Designing a nanobody against a Cytophagales DUF4468 domain-containing protein

The target is a DUF4468 domain-containing protein from Cytophagales.

Target sequence: MRKLLFFLLFFSFAYGSNAQAISLKQLLKFRQMEQERITRKLSKKGWFFMVDNKPTEEMMGKAVWAYKPVAVGNMEAGAVAWCVLYYSAKTPSRILYNYFGQTTLSKINKKIRQKAIITLEKGNALSGVSALAAYTDVADKELVFRIMTYDFPDRFGIKIFDKEDYLEAKRNDRL

Starting nanobody, numbered sequentially along the chain: QVQLQESGGGLVQAGGSLRLSCAASGNEDAFIMAGWYRQAPGKEREFVAAITLNGRANYADSVKGRFTISRDNAKNTVYLQMNSLKPEDTAVYYCASAFIGYWGQGTQVTVSS

Computed backbone of the complex, before any changes:
């Protein structure tokens, strides 16, 4: 029984990079949406709402969606992809999209390059991240795209901030 | 580079207790989904416990009622309280971030009869 469950865990990492996909345009829209609306749109794509941890005075709230969460308990390790909305009354919303696969990475990078960007950050100073870069749109200068390559193979992430929020979070070591 | 840093392992008599800790330095998002796994010599790694951001916990049947997973989000730390320990609980215990697919280095727990 447990051997079968562990085997299924490994299988779930092989699925569905295109079906998991959230475009950069969708991420920007989600960042400004109510959670219920995000849930409806993601459910149509086969995603599941996982948890909403309400904000406190010290921490932003986090609402979490997962694509193909692991079959052994819905709260156990692993999903093919994750989407997280960070929200509070005081700070503009942030959105994080963790995904699998080079195809989705290429699509996101292509869209970012079209935005005439400046590099704000480069390196690997974040836990579990083998490469990190942050970019701002020169023409707009209102958003920061923080791109991560994770240590686990073919796992990537993009976190989107308002620029002022990014700069403040960076100063306080809370990115 | 990255630290999921486990601590609190050791040698304990059967019936005793240990508390494991795991801190995720440098990545505030690491424990959006967190858990503990263990691996005894010659066996496959097995699930022990998982916890959500809002504190909802799931356990393997073999540890229910004896182990408690908890978290301190302000410290970006996850805990495993292990009570009524048995020799069968002897293993290397790994902290895991399910969110980024990352494991800690492991901490040895040895339960003597």
């Amino acid at each position: 029984m447990r051997k079968l469950l562990f085997f299924l865990l490994f299988f779930s990492f092989a699925y569905g990079s295109n079906a998991q996909a959230i475009s950069l345009k969708q991420l920007l829209k989600f960042r400004q949406m109510e959670q219920e609306r995000i849930t409806r749109k993601l459910s149509k794509k086969g995603w599941f709402f996982m948890v909403d941890n309400k904000p406190t005075e010290e921490m932003m709230g986090k609402a979490v969606w997962a694509y193909k969460p692991v079959a052994v308990g819905n709260m156990e390790a692993g999903a093919v992809a994750w989407c997280v909305l960070y929200y509070s009354a005081k700070t503009p919303s942030r959105i994080l999209y963790n995904y699998f696969g080079q195809t989705t990475l290429s699509k996101i990078n292509k869209k970012i390059r079209q935005k005439a960007i400046i590099t704000l950050e480069k390196g690997n100073a974040l836990s579990g991240v083998s490469a990190l870069a942050a970019y701002t749109d020169v023409a707009d200068k209102e958003l920061v795209f923080r791109i991560m390559t994770y240590d686990f193979p073919d796992r990537f992430g993009i976190k989107i901030f308002d620029k002022e929020d990014y700069l403040e979070a960076k100063r306080n070591d809370r990115l | 580079q990255v630290q999921l840093q486990e601590s609190g392992g050791g040698l304990v008599q059967a019936g005793g207790s240990l508390r494991l800790s795991c801190a995720a330095s440098g990545n505030e998002d690491a424990f959006i989904m967190a858990g503990w796994y263990r691996q005894a010599p010659g066996k496959e790694r097995e699930f022990v416990a998982a916890i959500t951001l809002n504190g909802r916990a799931n356990y393997a049947d073999s540890v229910k009622g004896r182990f408690t997973i908890s978290r301190d989000n302000a410290k970006n730390t996850v805990y495993l309280q292990m009570n009524s320990l048995k020799p069968e609980d002897t293993a290397v215990y790994y902290c895991a971030s399910a969110f980024i697919g990352y494991w800690g280095q492991g901490t040895q727990v040895t339960v003597s009869s």

Every structure and outcome here is a computed prediction, with no binding measurement behind it.

What happens if we mutate the binder's Phe99 to Trp? This CDR3 residue rests against the target's Trp82, Val84, Leu96 and Asn98. The mutation is predicted to destabilize the complex greatly, so we keep the parent, the best design so far. No reliable pose emerges, and the likely explanation is that this largely hydrophobic site cannot fit the larger indole.

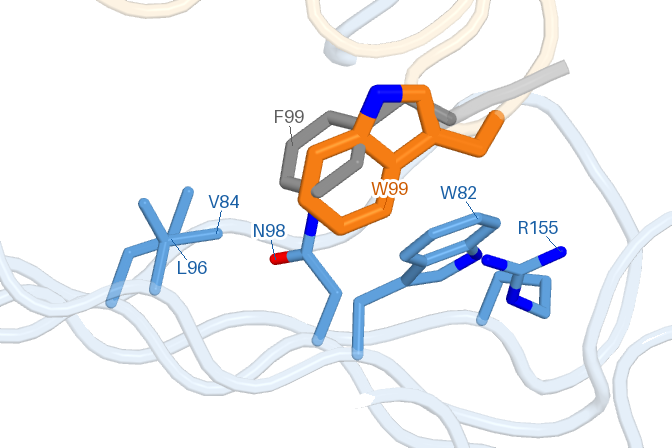
Phe99 to Trp, with the old side chain gray, the new one orange, and target residues including Trp82, Val84, Leu96 and Asn98 blue. In every panel, a dashed line is a polar contact in that particular model; the discussion ignores those that don't recur across predictions.

In CDR2, Leu53 lies against the target's Val51, Asn53 and Lys62. How does Leu53 to Phe fare? A large destabilization is predicted, and leucine stays. The binder's placement becomes uncertain, perhaps because a rigid ring cannot follow the surface that leucine fits.

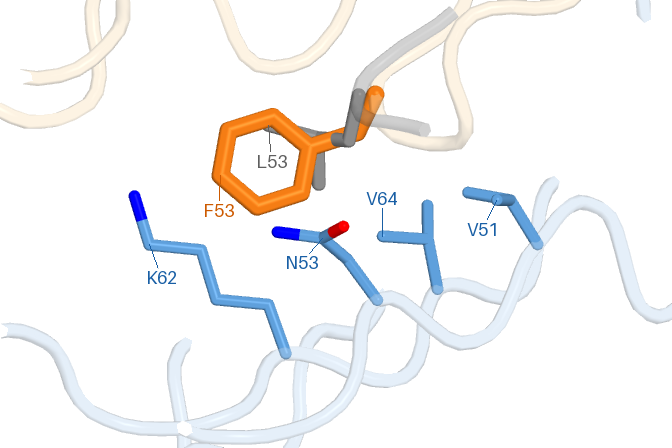
Leu53 to Phe, laid onto the parent's pose, with target Val51, Asn53, Lys62 and Val64.

What about reversing a charge, with Asp29 to Arg in CDR1? The aspartate forms a salt bridge with target Lys159, hydrogen bonds to Tyr86, and touches Tyr86 and Leu96. This design is predicted to destabilize the complex severely and is dropped. It has no dependable pose, plausibly because a long, positive side chain now faces the lysine.

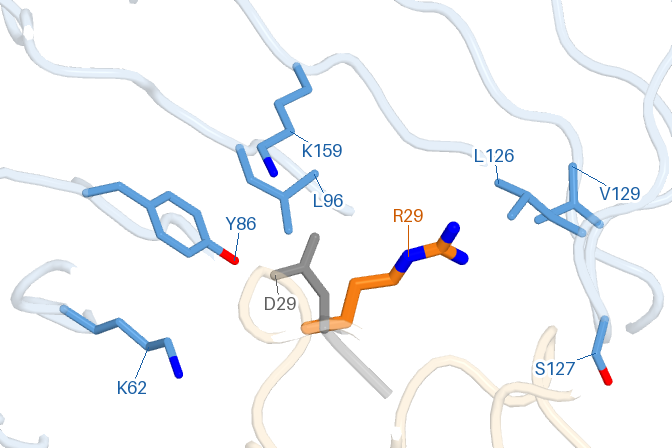
Asp29 to Arg among target residues including Tyr86, Leu96 and Lys159.

Ile100 in CDR3 leans on the target's Tyr150. What does Ile100 to Thr do? It is predicted to destabilize the complex, so the parent stands. Threonine still meets Tyr150, but binder Val2 loses target Ser127 and binder Asn27 loses target Leu126. The smaller, more polar side chain probably covers the aromatic ring less well.

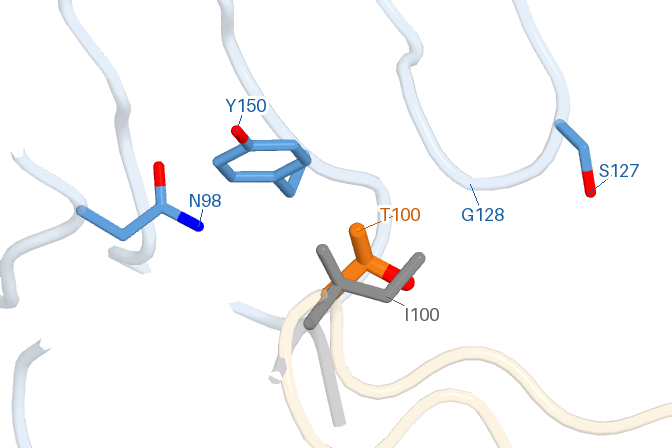
Ile100 to Thr, with target Asn98, Ser127, Gly128 and Tyr150.

Gly26 in CDR1 only grazes the target's Leu126 and Ser127. What follows from Gly26 to Asn? Predicted stability is about the same, and glycine is kept. Asparagine brushes those residues and Ala125, while the binder's framework Asn73 loses target Met59. Such glancing contact apparently adds little.

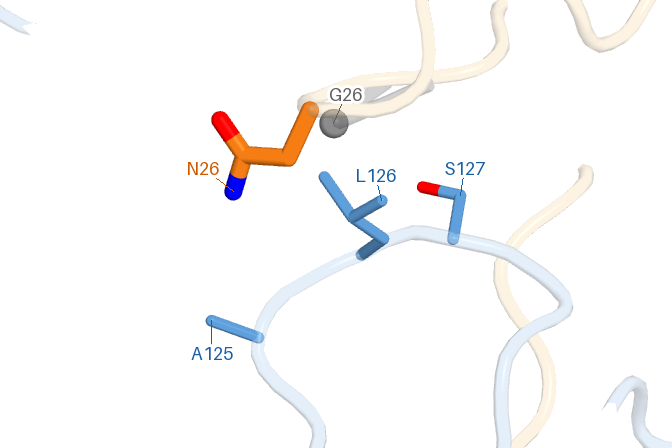
Gly26 to Asn beside target Ala125, Leu126 and Ser127.

Next door, how does Asn27 to Ser turn out? The binder's asparagine sits against target Leu126 and Ser127 and hydrogen bonds to the Ser127 backbone. The prediction is a destabilized complex, and we keep asparagine. Serine makes no lasting contact, probably for lack of reach, and the pose shifts. Binder Glu28 replaces Asn73 against target Met59, while binder Asp29 and Ala98 lose their packing with target Tyr86 and Ala77, respectively.

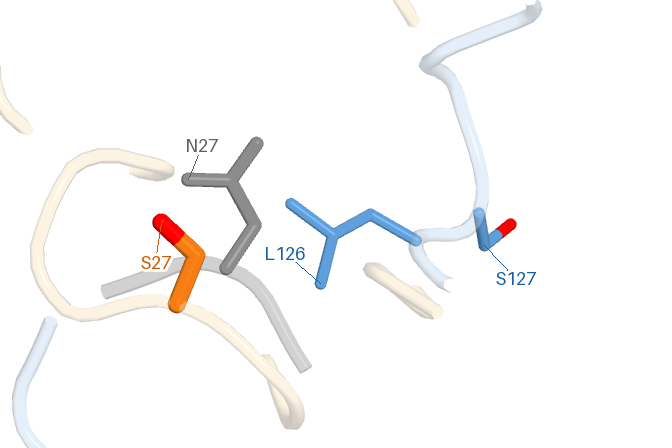
Asn27 to Ser beside target Leu126 and Ser127.

Ala50 in CDR2 just brushes the target's Met75. What if we mutate Ala50 to Gly? Predicted stability hardly moves, and the parent remains. Glycine has no persistent contact with the target, which suggests the methyl group contributes little.

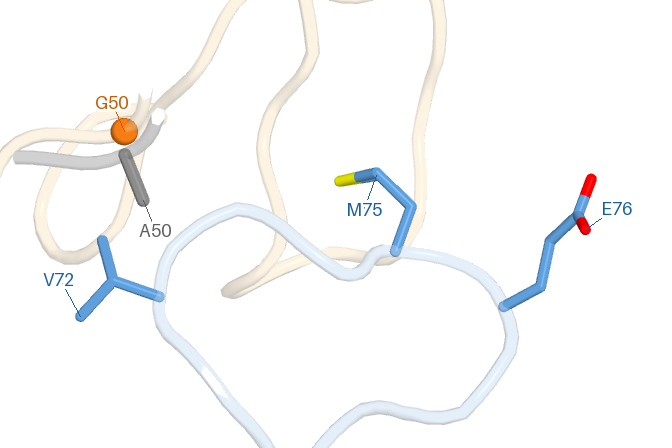
Ala50 to Gly, with target Val72, Met75 and Glu76.

Back at the binder's Leu53, against target Val51, Asn53 and Lys62, what would you expect from Leu53 to Arg? The mutation is predicted to destabilize the complex greatly and is discarded. No trustworthy pose results. Arginine may be too long for the site, and its charge may be unwelcome near Lys62.

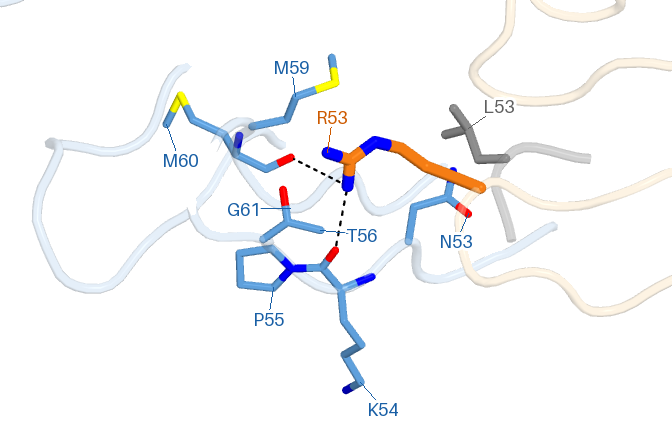
Leu53 to Arg, with target residues including Asn53, Lys54, Pro55 and Met59.

And Gly26 to Ile, where the binder's glycine skims target Leu126 and Ser127? Here the complex is predicted to be strongly destabilized, so glycine stays. The binder cannot be placed with confidence. Since asparagine is tolerated, the loop may need a backbone shape that glycine and asparagine adopt readily and beta-branched isoleucine resists.

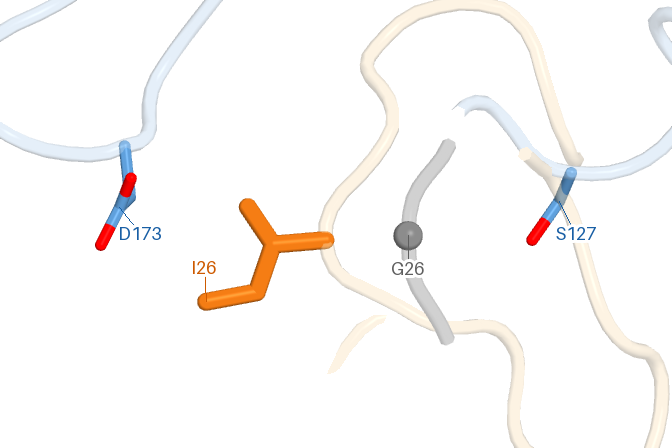
Gly26 to Ile, laid onto the parent's pose, with target Ser127 and Asp173.

The binder's Asn27, recall, touches target Leu126 and hydrogen bonds to the Ser127 backbone. What comes of Asn27 to Glu? Destabilization is predicted, and the design is set aside. Glutamate finds no steady partner, the pose moves, and binder Val2 loses target Ser127. With serine also falling short, asparagine's particular length and amide seem to matter.

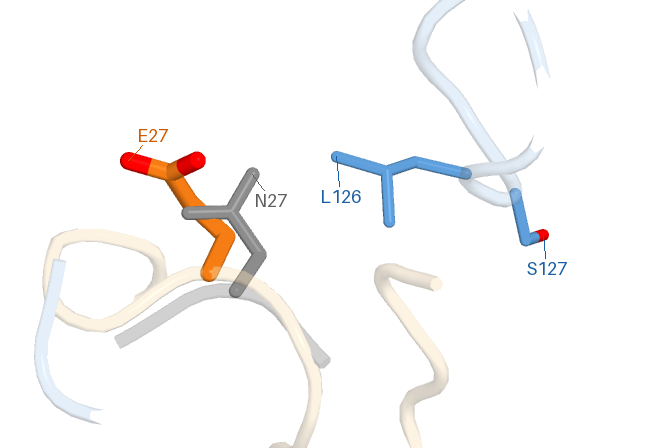
Asn27 to Glu beside target Leu126 and Ser127.

How does Ile100 to Lys play out, where the binder's isoleucine meets target Tyr150? It is predicted to destabilize the complex severely, so we retain isoleucine. Lysine holds no consistent contact, and the binder shifts. Its Asn27 loses target Leu126 and the Ser127 hydrogen bond, and its Tyr102 replaces Val2 against Ser127. Binder Gly26 gains a backbone hydrogen bond to target Asp173, and binder Glu28 meets target Met59. Taken with threonine, this suggests that Tyr150 favors a nonpolar partner.

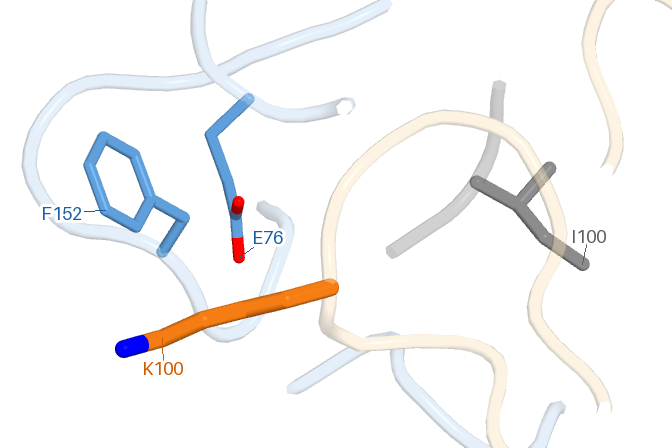
Ile100 to Lys, with the parent laid onto the new pose and target Glu76 and Phe152 drawn.

What does an isomer do, Leu53 to Ile, at the binder's contact with target Val51, Asn53 and Lys62? The swap is predicted to destabilize the complex and is not kept. Isoleucine holds Val51 and Asn53, but Lys62 now meets binder Ile32 instead. Binder Asn27, Asp29 and Asn73 lose target Leu126, Leu96 and Met59, respectively. Alongside phenylalanine and arginine, this points to a need for leucine's shape beyond hydrophobicity alone.

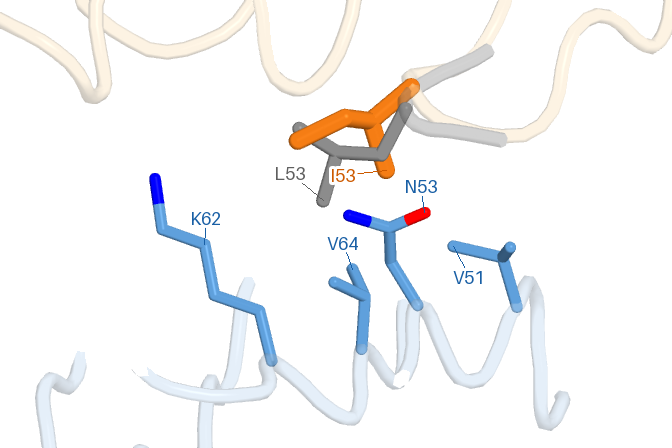
Leu53 to Ile, with target Val51, Asn53, Lys62 and Val64.

Ile32 in CDR1 nestles against the target's Val64 and Val84. What is the effect of Ile32 to Ala? A large predicted destabilization leaves the parent in place. There is no reliable pose, presumably because a methyl group cannot fill the space over these valines.

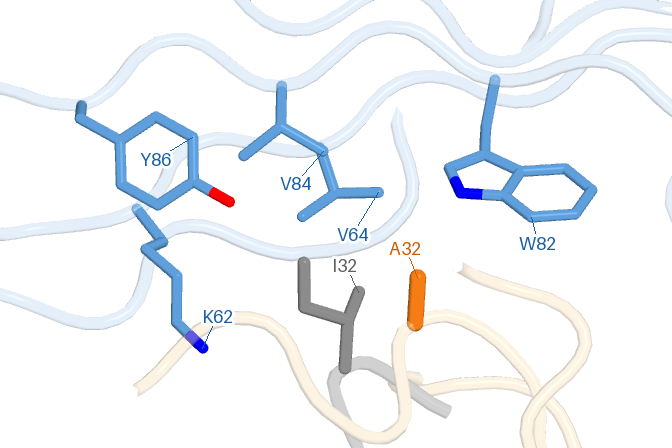
Ile32 to Ala, with target residues including Val64, Trp82 and Val84.

Its CDR1 neighbor Met33 rests on the target's Trp82. What about Met33 to Ala? This mutation is predicted to stabilize the complex, and the design becomes the parent. Alanine still touches Trp82, so the contacts do not explain the gain. Possibly a small side chain meets the ring without the cost of ordering a flexible methionine.

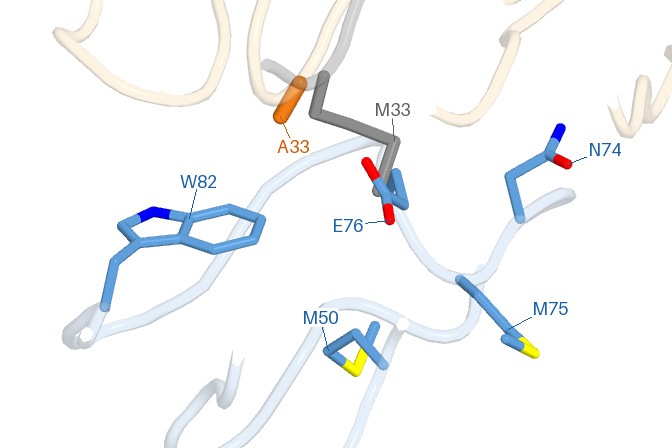
Met33 to Ala, with target residues including Met75 and Trp82.

In this parent, Ala98 in CDR3 only skims the target's Ala77, Gly78 and Trp82. Where does Ala98 to Leu take us? The complex is predicted to be stabilized, and Leu98 is carried forward with Ala33. Leucine presses against target Val72 and Ala77, and the pose shifts. Binder Thr52 and Asn58 reach target Met75, and Asn58 hydrogen bonds to the Val72 backbone, while binder Phe99 loses a backbone hydrogen bond to target Asn98. Leucine probably fills spare hydrophobic space and settles CDR2 against the target.

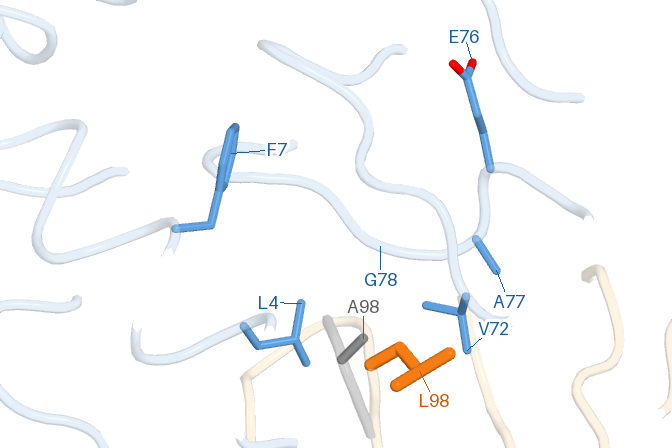
Ala98 to Leu, with target residues including Val72, Ala77 and Gly78.

Tyr102 in CDR3 now lies along the target's Ser127 and Gly128. What happens with Tyr102 to Phe? The complex is predicted to be about as stable as before, and tyrosine stays. Phenylalanine makes the same contacts, so the hydroxyl appears dispensable.

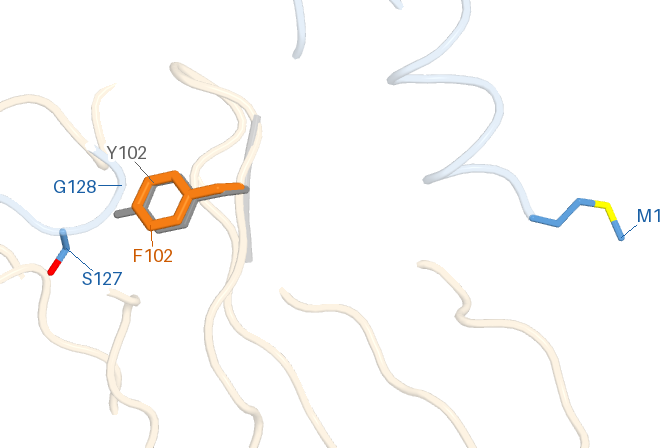
Tyr102 to Phe, with target Met1, Ser127 and Gly128.

Phe31 in CDR1 has no sustained contact with the target. How does Phe31 to Leu compare? Predicted stability is essentially unchanged, and we keep the parent. Leucine likewise makes no lasting contact, which probably explains the tolerance. Elsewhere, binder Val2 gains a backbone hydrogen bond with target Ser127, and binder Ile32 trades target Val64 for Lys62.

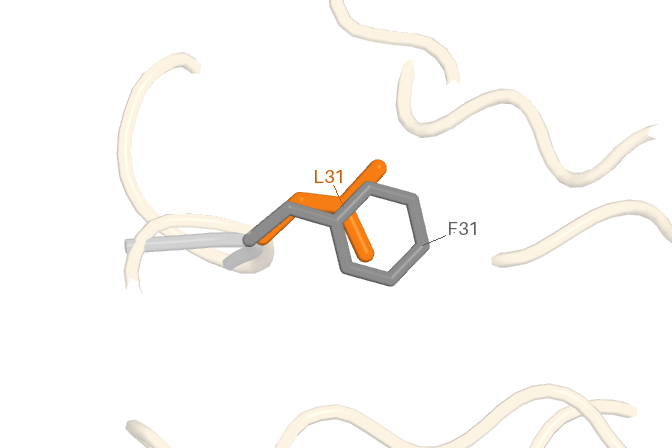
Phe31 to Leu, with no target residue near enough to draw.

What of Gly101 to Pro in CDR3, where glycine lightly touches the target's Phe152? This is predicted to destabilize the complex, so glycine remains. Proline does settle against Phe152, but its constrained backbone may cost the loop more than that contact returns.

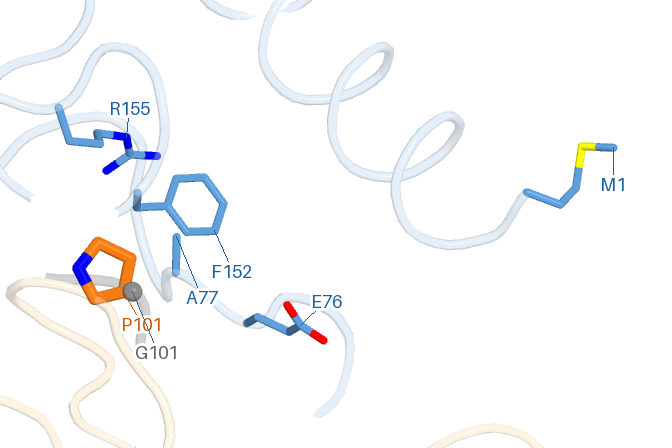
Gly101 to Pro, with target residues including Ala77, Phe152 and Arg155.

The best design overall carries Met33 to Ala and Leu98 in place of Ala98, and its complex is predicted to be far more stable than the starting one.

Final sequence: QVQLQESGGGLVQAGGSLRLSCAASGNEDAFIAAGWYRQAPGKEREFVAAITLNGRANYADSVKGRFTISRDNAKNTVYLQMNSLKPEDTAVYYCASLFIGYWGQGTQVTVSS

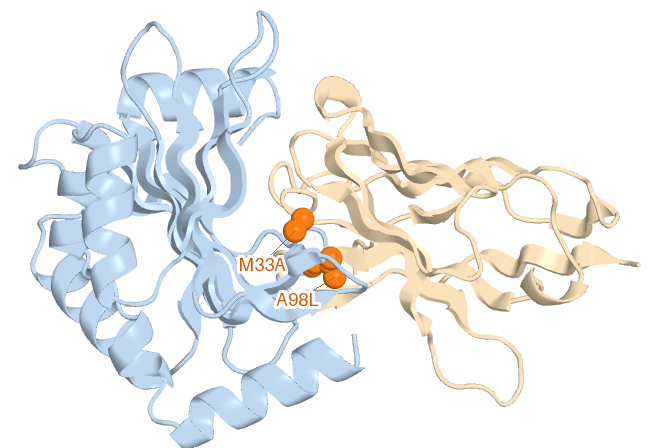
The whole final complex, with the target pale blue, the binder pale orange, and the mutated side chains Ala33 and Leu98 as orange spheres.

So what does this target want from a binder? The predictions favor closely fitted hydrophobic side chains on its strands: binder Phe99 against target Trp82, Val84 and Leu96, binder Ile32 on target Val64 and Val84, binder Leu53 beside target Asn53 and Lys62, and binder Ile100 on target Tyr150. They prefer a small alanine at binder position 33 and a larger leucine at 98, reaching target Val72 and Ala77. Among polar contacts, they favor binder Asp29 paired with target Lys159 and Tyr86, and binder Asn27 bonded to the target's Ser127 backbone.

On the binder, the predictions argue against positive charge at 29, 53 or 100, larger rings at 53 or 99, isoleucine at 26 or 53, serine or glutamate at 27, alanine at 32, threonine at 100 and proline at 101. They leave room for conservative changes at 31, 50 and 102.